The surface our antibody Fv covers is a stretch of strands, with neighbouring helices and loops, on a bacterial ABC transporter substrate-binding protein, perhaps just one domain of it. Every structure here is a model, and every gain, loss or tie is estimated by computation rather than measured.

The target: GNLKGVKVAFLYIDYPFGQEPLGILKTLAQKEGFDLQLFPYPLPGNDQTSAWTQIRRLNPDWIVSWSFSNMHVIALREMRRNGIPVEKYIA

The starting binder: VH: EVQLQQSGAELVKAGASVKLSCPASGLTSKNYHMHWVKQRPEQGLEWIGRIQMKIELEKFDPKFQGKATITADTSSNTAYLQLSSLTSEDTAVYYCAREYGNAMDYWGQGTTLTVSS VL: DIQMTQSSSSFSVSLGDRVTITCKATEDLKDKVAWYQQKPGSAPRLLISGADELETGVPSRFSGSGSGKDYTLSITSLQTEDVATYYCQQYKSAVATFGGGTKLEIK

This is the structural model for those sequences.
């Protein structure tokens, strides 16, 4: 699609597993022209507060998330707390 | 304390190339962008480009494509700006500046480049 | 390319004045606007991000406002140390752009 200029936030657990998509995301950002921004959060993944504060300030068009399954529950709670529409979230 | 300690002043002949450095200290993460900004004498600020220090993803203002190259050494937390085919129009102060998702909150002191004929 | 216009290149001001500097963009910036202060011989200093969020250590006499394409930096009760050049900058695009700058000069 037309992703040129679109702001994409990548939310991930700051651990080798969570970092696995970075190479592909870099390649896609170069090819499609979207603005990729990185938002890691620390193990064990229950404290995502700092990442979500920065995501709210960025106000991205899309949030791509790569984490273990229970961390998505925490992420959805943080989205509601920060007033971010769930439609922006891609797991 | 975050510090961007840019390399010293350069005097370089027209037609040559130069590589300016911006080592960063006091940062606990490589997850940020380093930006390069040009300011000609008595002129405003002109954005050149940026590089994401963790994944080395760069972006340039189109008018600097072919003139500027931005690279990084992620192990030393250092960004570089290379300028090719230097002309008098490249005489300026070049700033590096750190950005984490928003605006540029930490700036280096600037490197003065003088291009001689 | 998003262009940023600061209509006034300079203002003559008096100490104690309220000063308003404007910045107009070619498209809706969705508040992704920063303001910088630069004194002669020094690097720029970030004052405001997100159109209205004051950076730590910046005096409260500085404020930002605006939305859409039109943004404003205000200084209440101008002080001697506020004499500088002020730049707006958009970060809505990955290709950032600065306004042309507005220089404050004491009458």
């Amino acid at each position: 699609g037309n992703l040129k200029g679109v702001k994409v936030a990548f939310l991930y657990i700051d651990y080798p597993f969570g970092q696995e998509p970075l190479g592909i995301l870099k390649t896609l950002a170069q090819k499609e022209g979207f603005d990729l921004q990185l938002f890691p959060y620390p193990l064990p993944g229950n404290d995502q507060t700092s990442a979500w504060t920065q995501i709210r300030r960025l106000n991205p068009d899309w949030i791509v998330s790569w984490s273990f399954s229970n961390m998505h529950v925490i992420a959805l709670r943080e989205m509601r707390r920060n007033g971010i529409p769930v439609e922006k979230y891609i797991a | 304390e975050v510090q961007l300690q840019q390399s010293g002043a350069e005097l370089v002949k027209a037609g040559a190339s130069v590589k300016l450095s911006c080592p960063a200290s006091g940062l606990t993460s490589k997850n940020y962008h380093m930006h390069w900004v040009k300011q000609r004498p008595e002129q405003g600020l002109e954005w050149i480009g940026r590089i994401q220090m963790k994944i080395e993803l760069e972006k340039f203002d189109p008018k600097f494509q072919g003139k500027a190259t931005i690279t990084a050494d992620t192990s030393s937390n250092t960004a570089y700006l290379q300028l090719s085919s230097l002309t008098s129009e490249d005489t300026a102060v070049y700033y590096c500046a750190r950005e984490y998702g928003n605006a540029m909150d930490y700036w280096g002191q600037g490197t003065t480049l003088t291009v001689s004929s | 390319d998003i262009q940023m216009t600061q209509s006034s290149s300079s203002f003559s001001v008096s100490l104690g004045d309220r000063v308003t500097i404007t910045c107009k963009a070619t498209e809706d910036l969705k508040d992704k606007v920063a303001w910088y202060q630069q004194k002669p011989g020094s690097a720029p200093r970030l004052l405001i991000s997100g159109a209205d969020e004051l950076e730590t250590g910046v005096p409260s006499r500085f404020s930002g406002s605006g939305s859409g394409k039109d943004y404003t930096l205000s200084i209440t009760s101008l002080q001697t140390e506020d004499v500088a050049t002020y730049y707006c900058q958009q970060y809505k695009s990955a290709v950032a752009t600065f306004g042309g700058g507005t220089k404050l000069e004491i009458k």

Numbering runs sequentially along each chain, and binder residues carry a heavy-chain or light-chain label. Each step makes one replacement in the parent sequence, the best design so far.

We begin with heavy-chain Leu57His in CDR-H2, where leucine rests against the target's helical Lys26 and Gln30. Predicted recognition is far poorer. No reliable pose emerges; perhaps a polar ring fits badly against the hydrocarbon stems of those side chains.

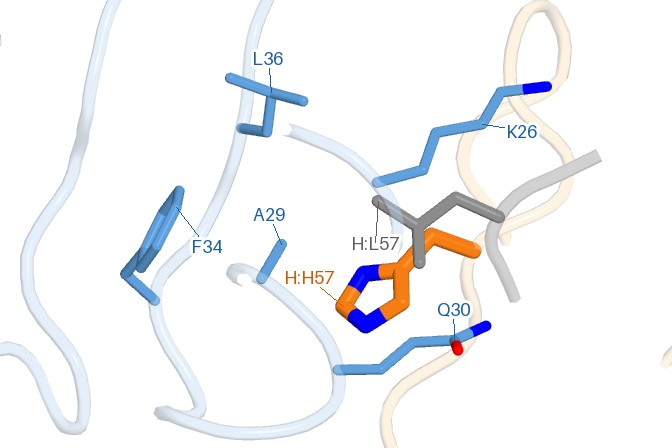
Heavy-chain Leu57His near target Lys26 and Gln30, with the old side chain gray, the new one orange and target residues blue. In every panel, a dashed line is a polar contact in that particular model; the text goes by what most predictions agree on, which may be fewer bonds.

In the same loop, heavy-chain Lys54Ser replaces a lysine that grazes target Tyr12, Leu22 and Leu38. The computed verdict on binding is worse. The pose becomes uncertain, suggesting that even this light touch from a long side chain matters.

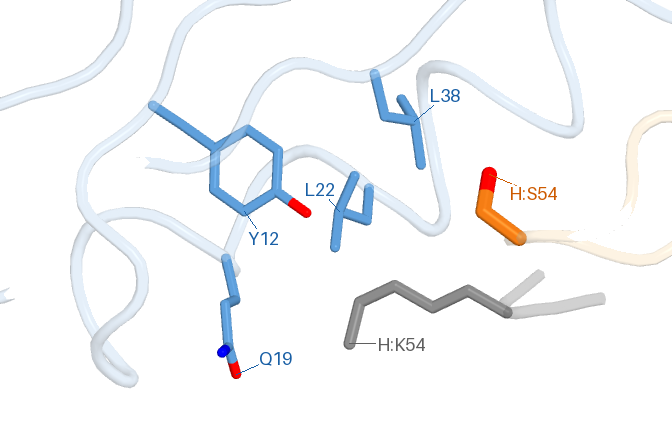
Heavy-chain Lys54Ser near target Tyr12, Leu22 and Leu38.

Heavy-chain Leu57Val returns to the leucine against target Lys26 and Gln30. When it is introduced, modelled binding declines sharply. There is no trustworthy pose. Valine is hydrophobic too, so length and shape probably count.

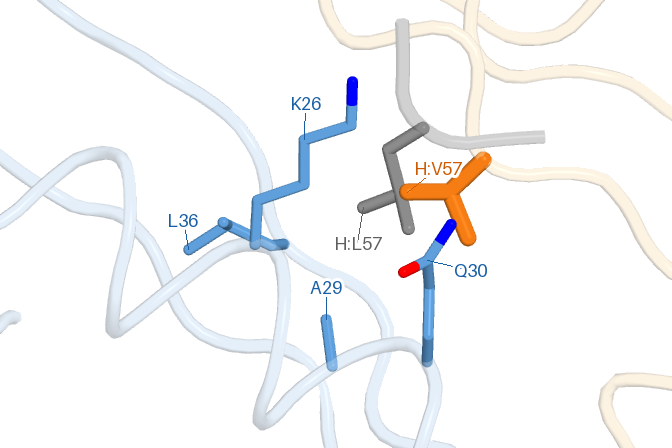
Heavy-chain Leu57Val near target Lys26 and Gln30.

Heavy-chain Gln52Val changes a CDR-H2 glutamine that just brushes target Leu38. The predicted consequence for complex formation is little difference. Valine settles against Leu38, and heavy-chain His33 engages target Leu36 and Gln37. Heavy-chain Asn31 gains target Pro40 but loses its hydrogen bond to the Leu38 backbone, so the changes may cancel.

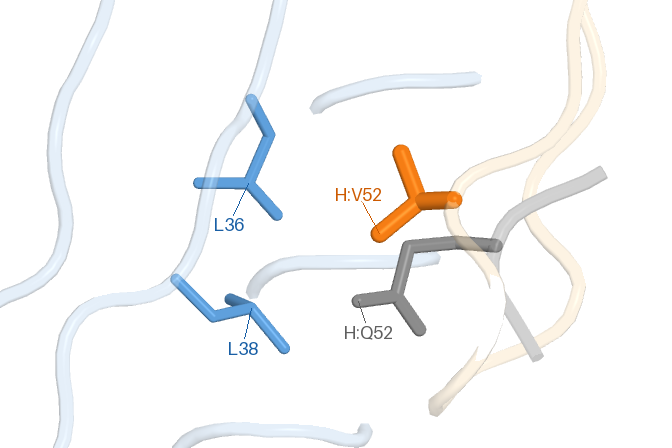
Heavy-chain Gln52Val beside target Leu36 and Leu38.

Heavy-chain Gln52Ala shortens that same glutamine beside target Leu38. This variant is expected to lose affinity. Its placement is unresolved, but the comparison with valine suggests the position needs some bulk.

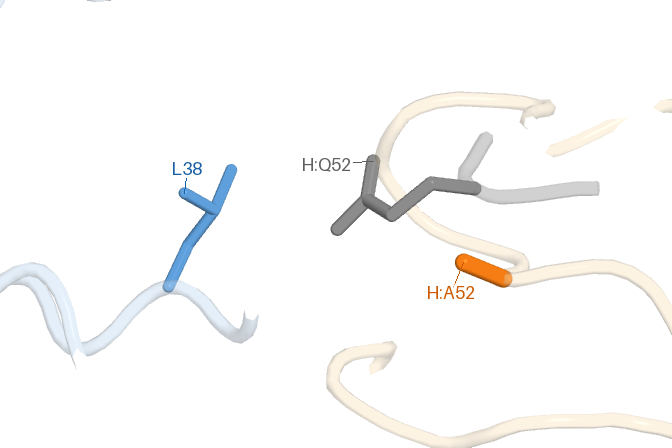
Heavy-chain Gln52Ala beside target Leu38.

Heavy-chain Lys30Pro alters a CDR-H1 lysine with no stable target contact. Predicted recognition is better, and this becomes the parent sequence. Proline makes no stable contact either, but heavy-chain Asn31 now meets target Pro40, while target Arg57 gains a hydrogen bond from light-chain Ser49 and a salt bridge with light-chain Glu55. Proline restricts the backbone and may steady the loop.

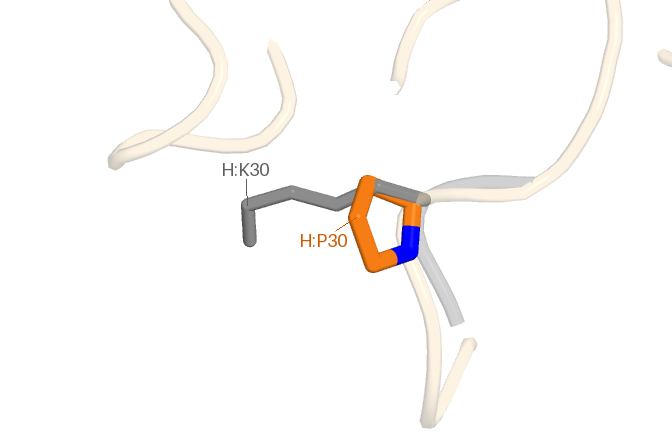
Heavy-chain Lys30Pro, with no target residue near enough to draw.

Heavy-chain Lys54Gly removes the side chain now skimming target Tyr12, Gln19 and Leu22. The modelled verdict is weaker binding. Glycine holds no contact, and heavy-chain Asn31 trades its hydrogen bond to target Leu38 for one to Tyr12. As with serine, lost reach is a plausible cause.

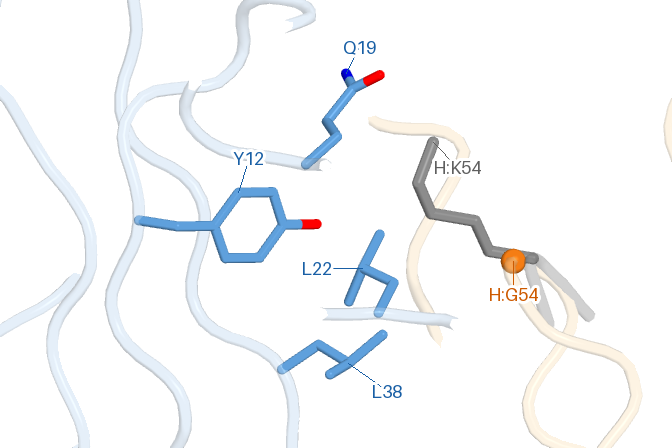
Heavy-chain Lys54Gly near target Tyr12, Gln19 and Leu22.

Light-chain Glu53Asp shortens a CDR-L2 glutamate that forms salt bridges with target Arg56 and Arg57. With it in place, predicted binding holds steady. Aspartate keeps the charge but loses the bridges, which may be worth little if water competes for them.

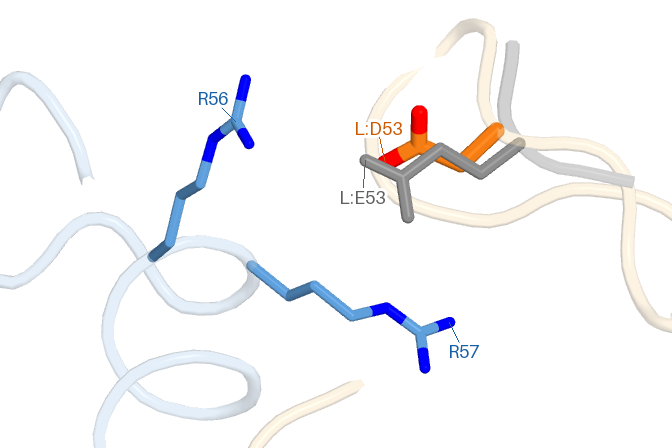
Light-chain Glu53Asp near target Arg56 and Arg57.

In CDR-H3, heavy-chain Tyr100Ser removes a ring lying against target Gln54. The computed effect on complex formation is about nil. Serine hardly reaches Gln54, and light-chain Lys32 gives up target Lys7 and Asn59 for the backbone of target Arg57. The ring seems dispensable in this parent sequence.

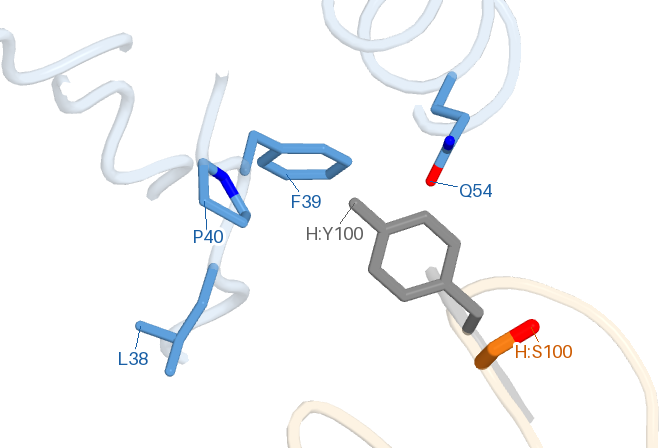
Heavy-chain Tyr100Ser near target Phe39 and Gln54.

Heavy-chain Lys54Arg revisits the lysine lightly touching target Tyr12, Gln19 and Leu22. The variant is predicted to keep about the same affinity. Arginine lies against Leu22 and forms a salt bridge with target Asp14, for no net gain. A long, positive side chain seems sufficient here.

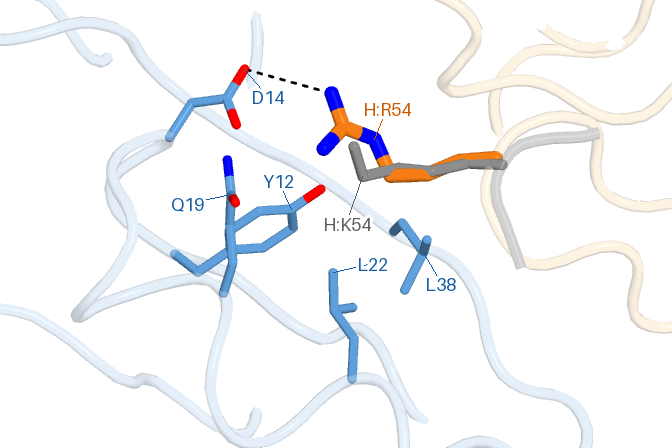
Heavy-chain Lys54Arg near target Asp14 and Leu22.

In CDR-L3, light-chain Ser93Asn replaces a serine in glancing contact with target Lys7 and Asp35. Modelled recognition is better, and we carry it forward. Asparagine also brushes target Gly5, and light-chain Lys30 gains a salt bridge with target Asp61. The benefit may be indirect, through the seating of the light chain.

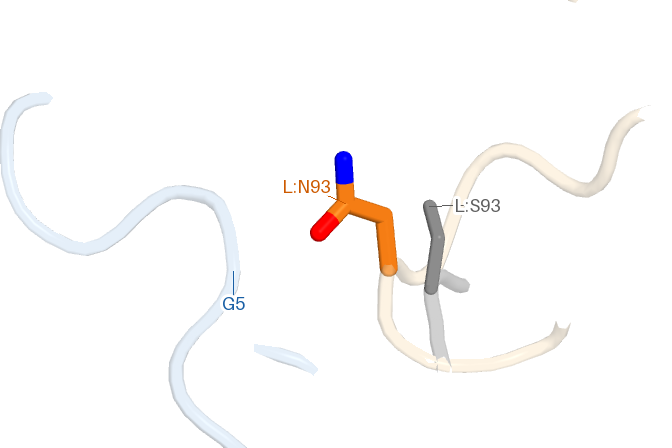
Light-chain Ser93Asn beside target Gly5.

Heavy-chain Leu57Ser replaces the leucine, which now touches target Leu36 as well as Lys26 and Gln30. The predicted verdict on binding is much worse. No dependable pose is found; a small, polar serine presumably leaves that patch uncovered.

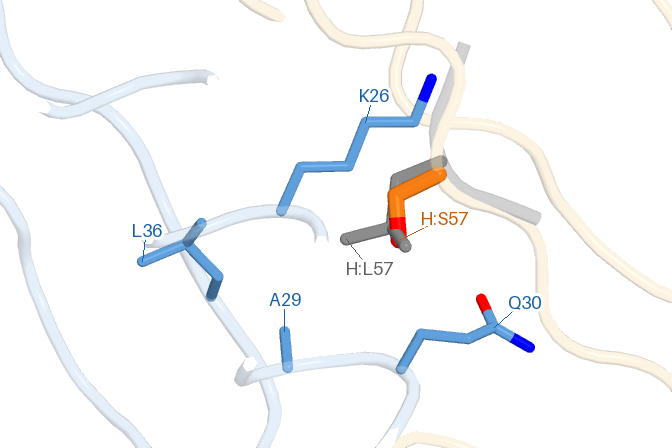
Heavy-chain Leu57Ser near target Lys26, Gln30 and Leu36.

Heavy-chain Lys59Leu changes a CDR-H2 lysine with no lasting hold on the target. Once it is introduced, computed binding falls steeply. Leucine has no hold either, while light-chain Lys30 loses target Asp61 and light-chain Lys32 leaves target Lys7. The contacts do not explain so large an effect.

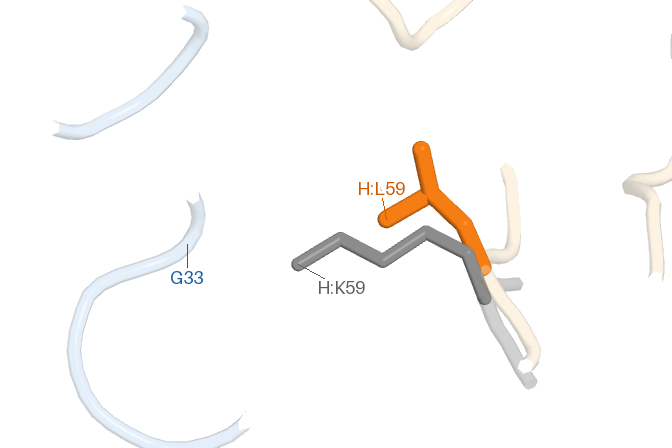
Heavy-chain Lys59Leu near target Gly33.

Heavy-chain Glu99Gln neutralizes a CDR-H3 glutamate that only grazes target Gln37. The predicted consequence for complex formation is a gain, giving us a new parent sequence. Glutamine hydrogen-bonds to Gln37, and heavy-chain Asn31, Lys54 and Tyr100 settle against target Leu38, Leu22 and Phe39 respectively, although the bridge to target Asp61 goes. An amide can both donate and accept hydrogen bonds, and is probably easier to bury than a charge.

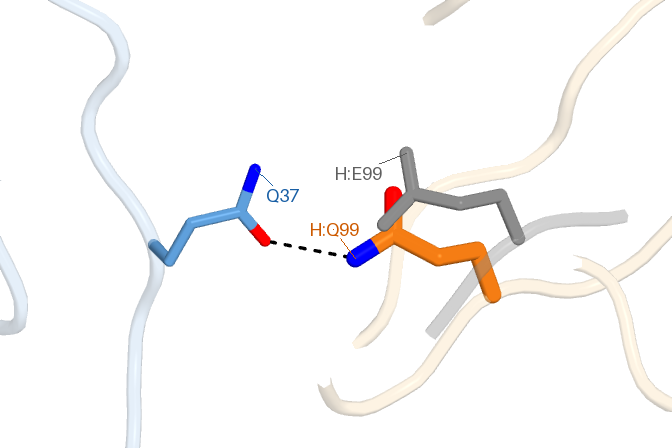
Heavy-chain Glu99Gln beside target Gln37.

In CDR-L1, light-chain Lys32Tyr replaces a lysine that leans on target Lys7 and Asn59 and hydrogen-bonds to the Asn59 backbone. Expected affinity stays about level. Tyrosine reproduces those contacts, suggesting that reach and a hydrogen-bond donor matter more than charge.

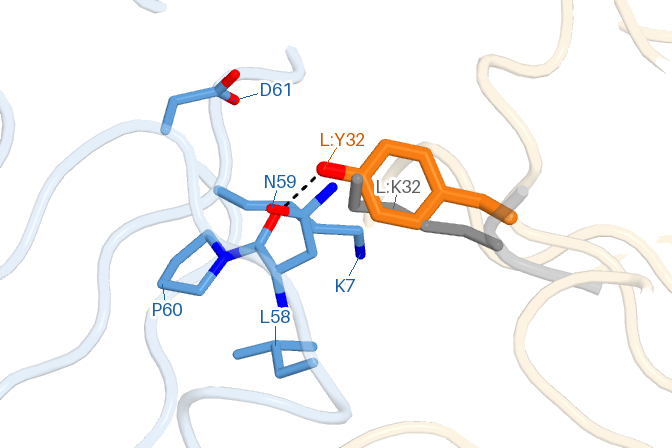
Light-chain Lys32Tyr near target Lys7 and Asn59.

Heavy-chain Tyr100Ile replaces the ring, now resting on both target Phe39 and Gln54. Predicted recognition is far poorer. Isoleucine loses Phe39 and scarcely meets Gln54, and heavy-chain Lys54 slips off target Leu22. Serine was tolerated earlier, so either the ring matters more now that it reaches Phe39, or a branched side chain fits badly.

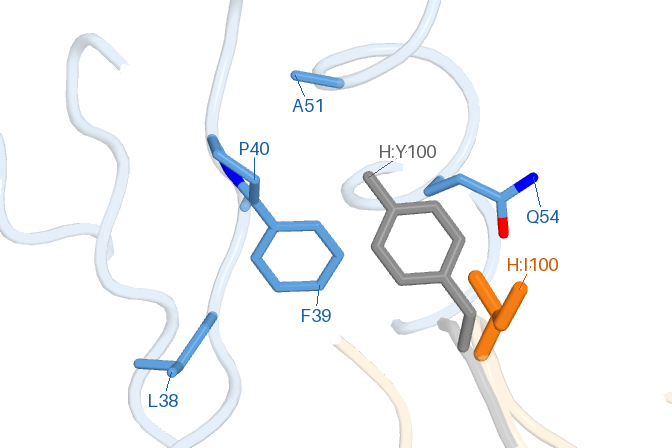
Heavy-chain Tyr100Ile near target Phe39 and Gln54.

Heavy-chain Leu57Ser is tried on this newer parent sequence, where leucine still covers target Lys26, Gln30 and Leu36. The computed verdict is again far weaker binding. The pose is unsettled, so the improved CDR-H3 apparently cannot compensate.

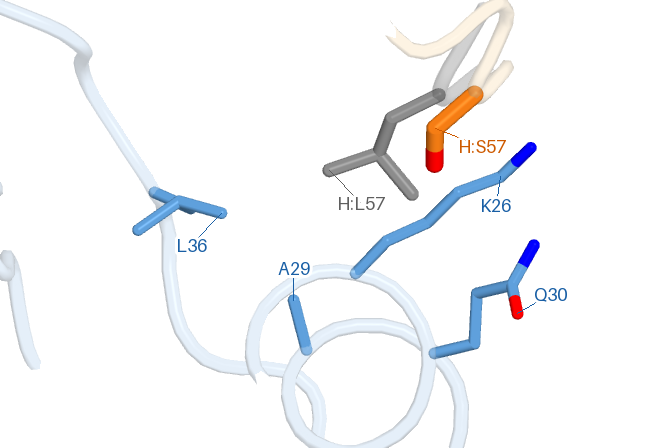
Heavy-chain Leu57Ser, laid onto the earlier design's pose, near target Lys26, Gln30 and Leu36.

Heavy-chain Leu57Thr exchanges that same leucine, with the same partners, for threonine. Modelled binding declines sharply. Threonine keeps target Lys26 and Gln30 but misses Leu36, and heavy-chain Ile55 loses target Leu38. Taken with the other replacements here, this suggests that the patch needs leucine's hydrophobic reach and shape.

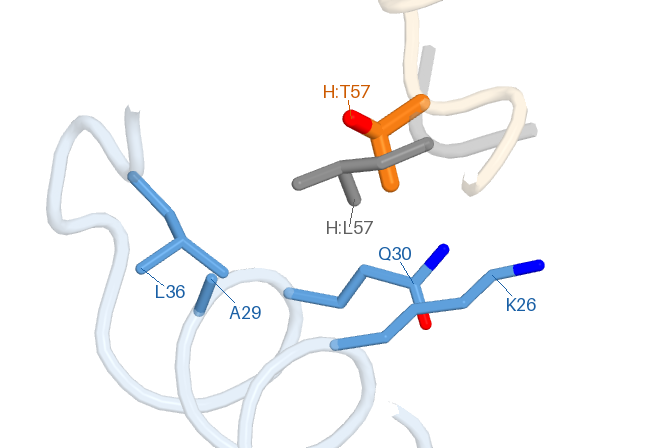
Heavy-chain Leu57Thr near target Lys26, Gln30 and Leu36.

The best design overall carries heavy-chain Lys30Pro and Glu99Gln with light-chain Ser93Asn. It is predicted to bind far better than the starting design, with a confidently modelled interface.

Its sequence: VH: EVQLQQSGAELVKAGASVKLSCPASGLTSPNYHMHWVKQRPEQGLEWIGRIQMKIELEKFDPKFQGKATITADTSSNTAYLQLSSLTSEDTAVYYCARQYGNAMDYWGQGTTLTVSS VL: DIQMTQSSSSFSVSLGDRVTITCKATEDLKDKVAWYQQKPGSAPRLLISGADELETGVPSRFSGSGSGKDYTLSITSLQTEDVATYYCQQYKNAVATFGGGTKLEIK

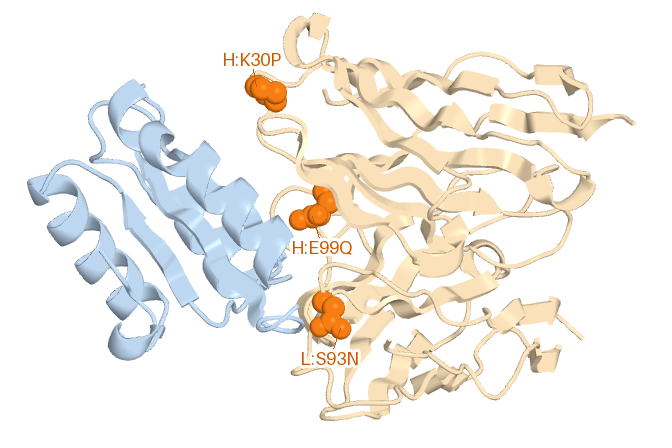
The final complex, target pale blue and binder pale orange, with side chains that differ from the start as orange spheres.

So what does this target want? The predictions favor hydrophobic cover from CDR-H2, above all heavy-chain Leu57 against target Lys26, Gln30 and Leu36, with heavy-chain Ile55 on target Leu22 and Leu38. They favor lysine or arginine at heavy-chain position 54, some bulk at 52, and proline at 30. In CDR-H3 they favor a neutral amide at 99 facing target Gln37, with tyrosine at 100 over target Phe39 and Gln54.

Around that core, the model pairs heavy-chain Arg50 with target Asp35, and the backbone of light-chain Tyr91 and Lys92 with target Lys7, though those positions go untested. The predictions prefer asparagine at light-chain 93, and accept lysine or tyrosine at light-chain 32 and either acid at light-chain 53.

On the heavy chain, they argue against shorter or polar substitutes for Leu57, very small residues at 52 or 54, isoleucine at 100, and leucine in place of Lys59, even though that lysine has no steady contact with the target.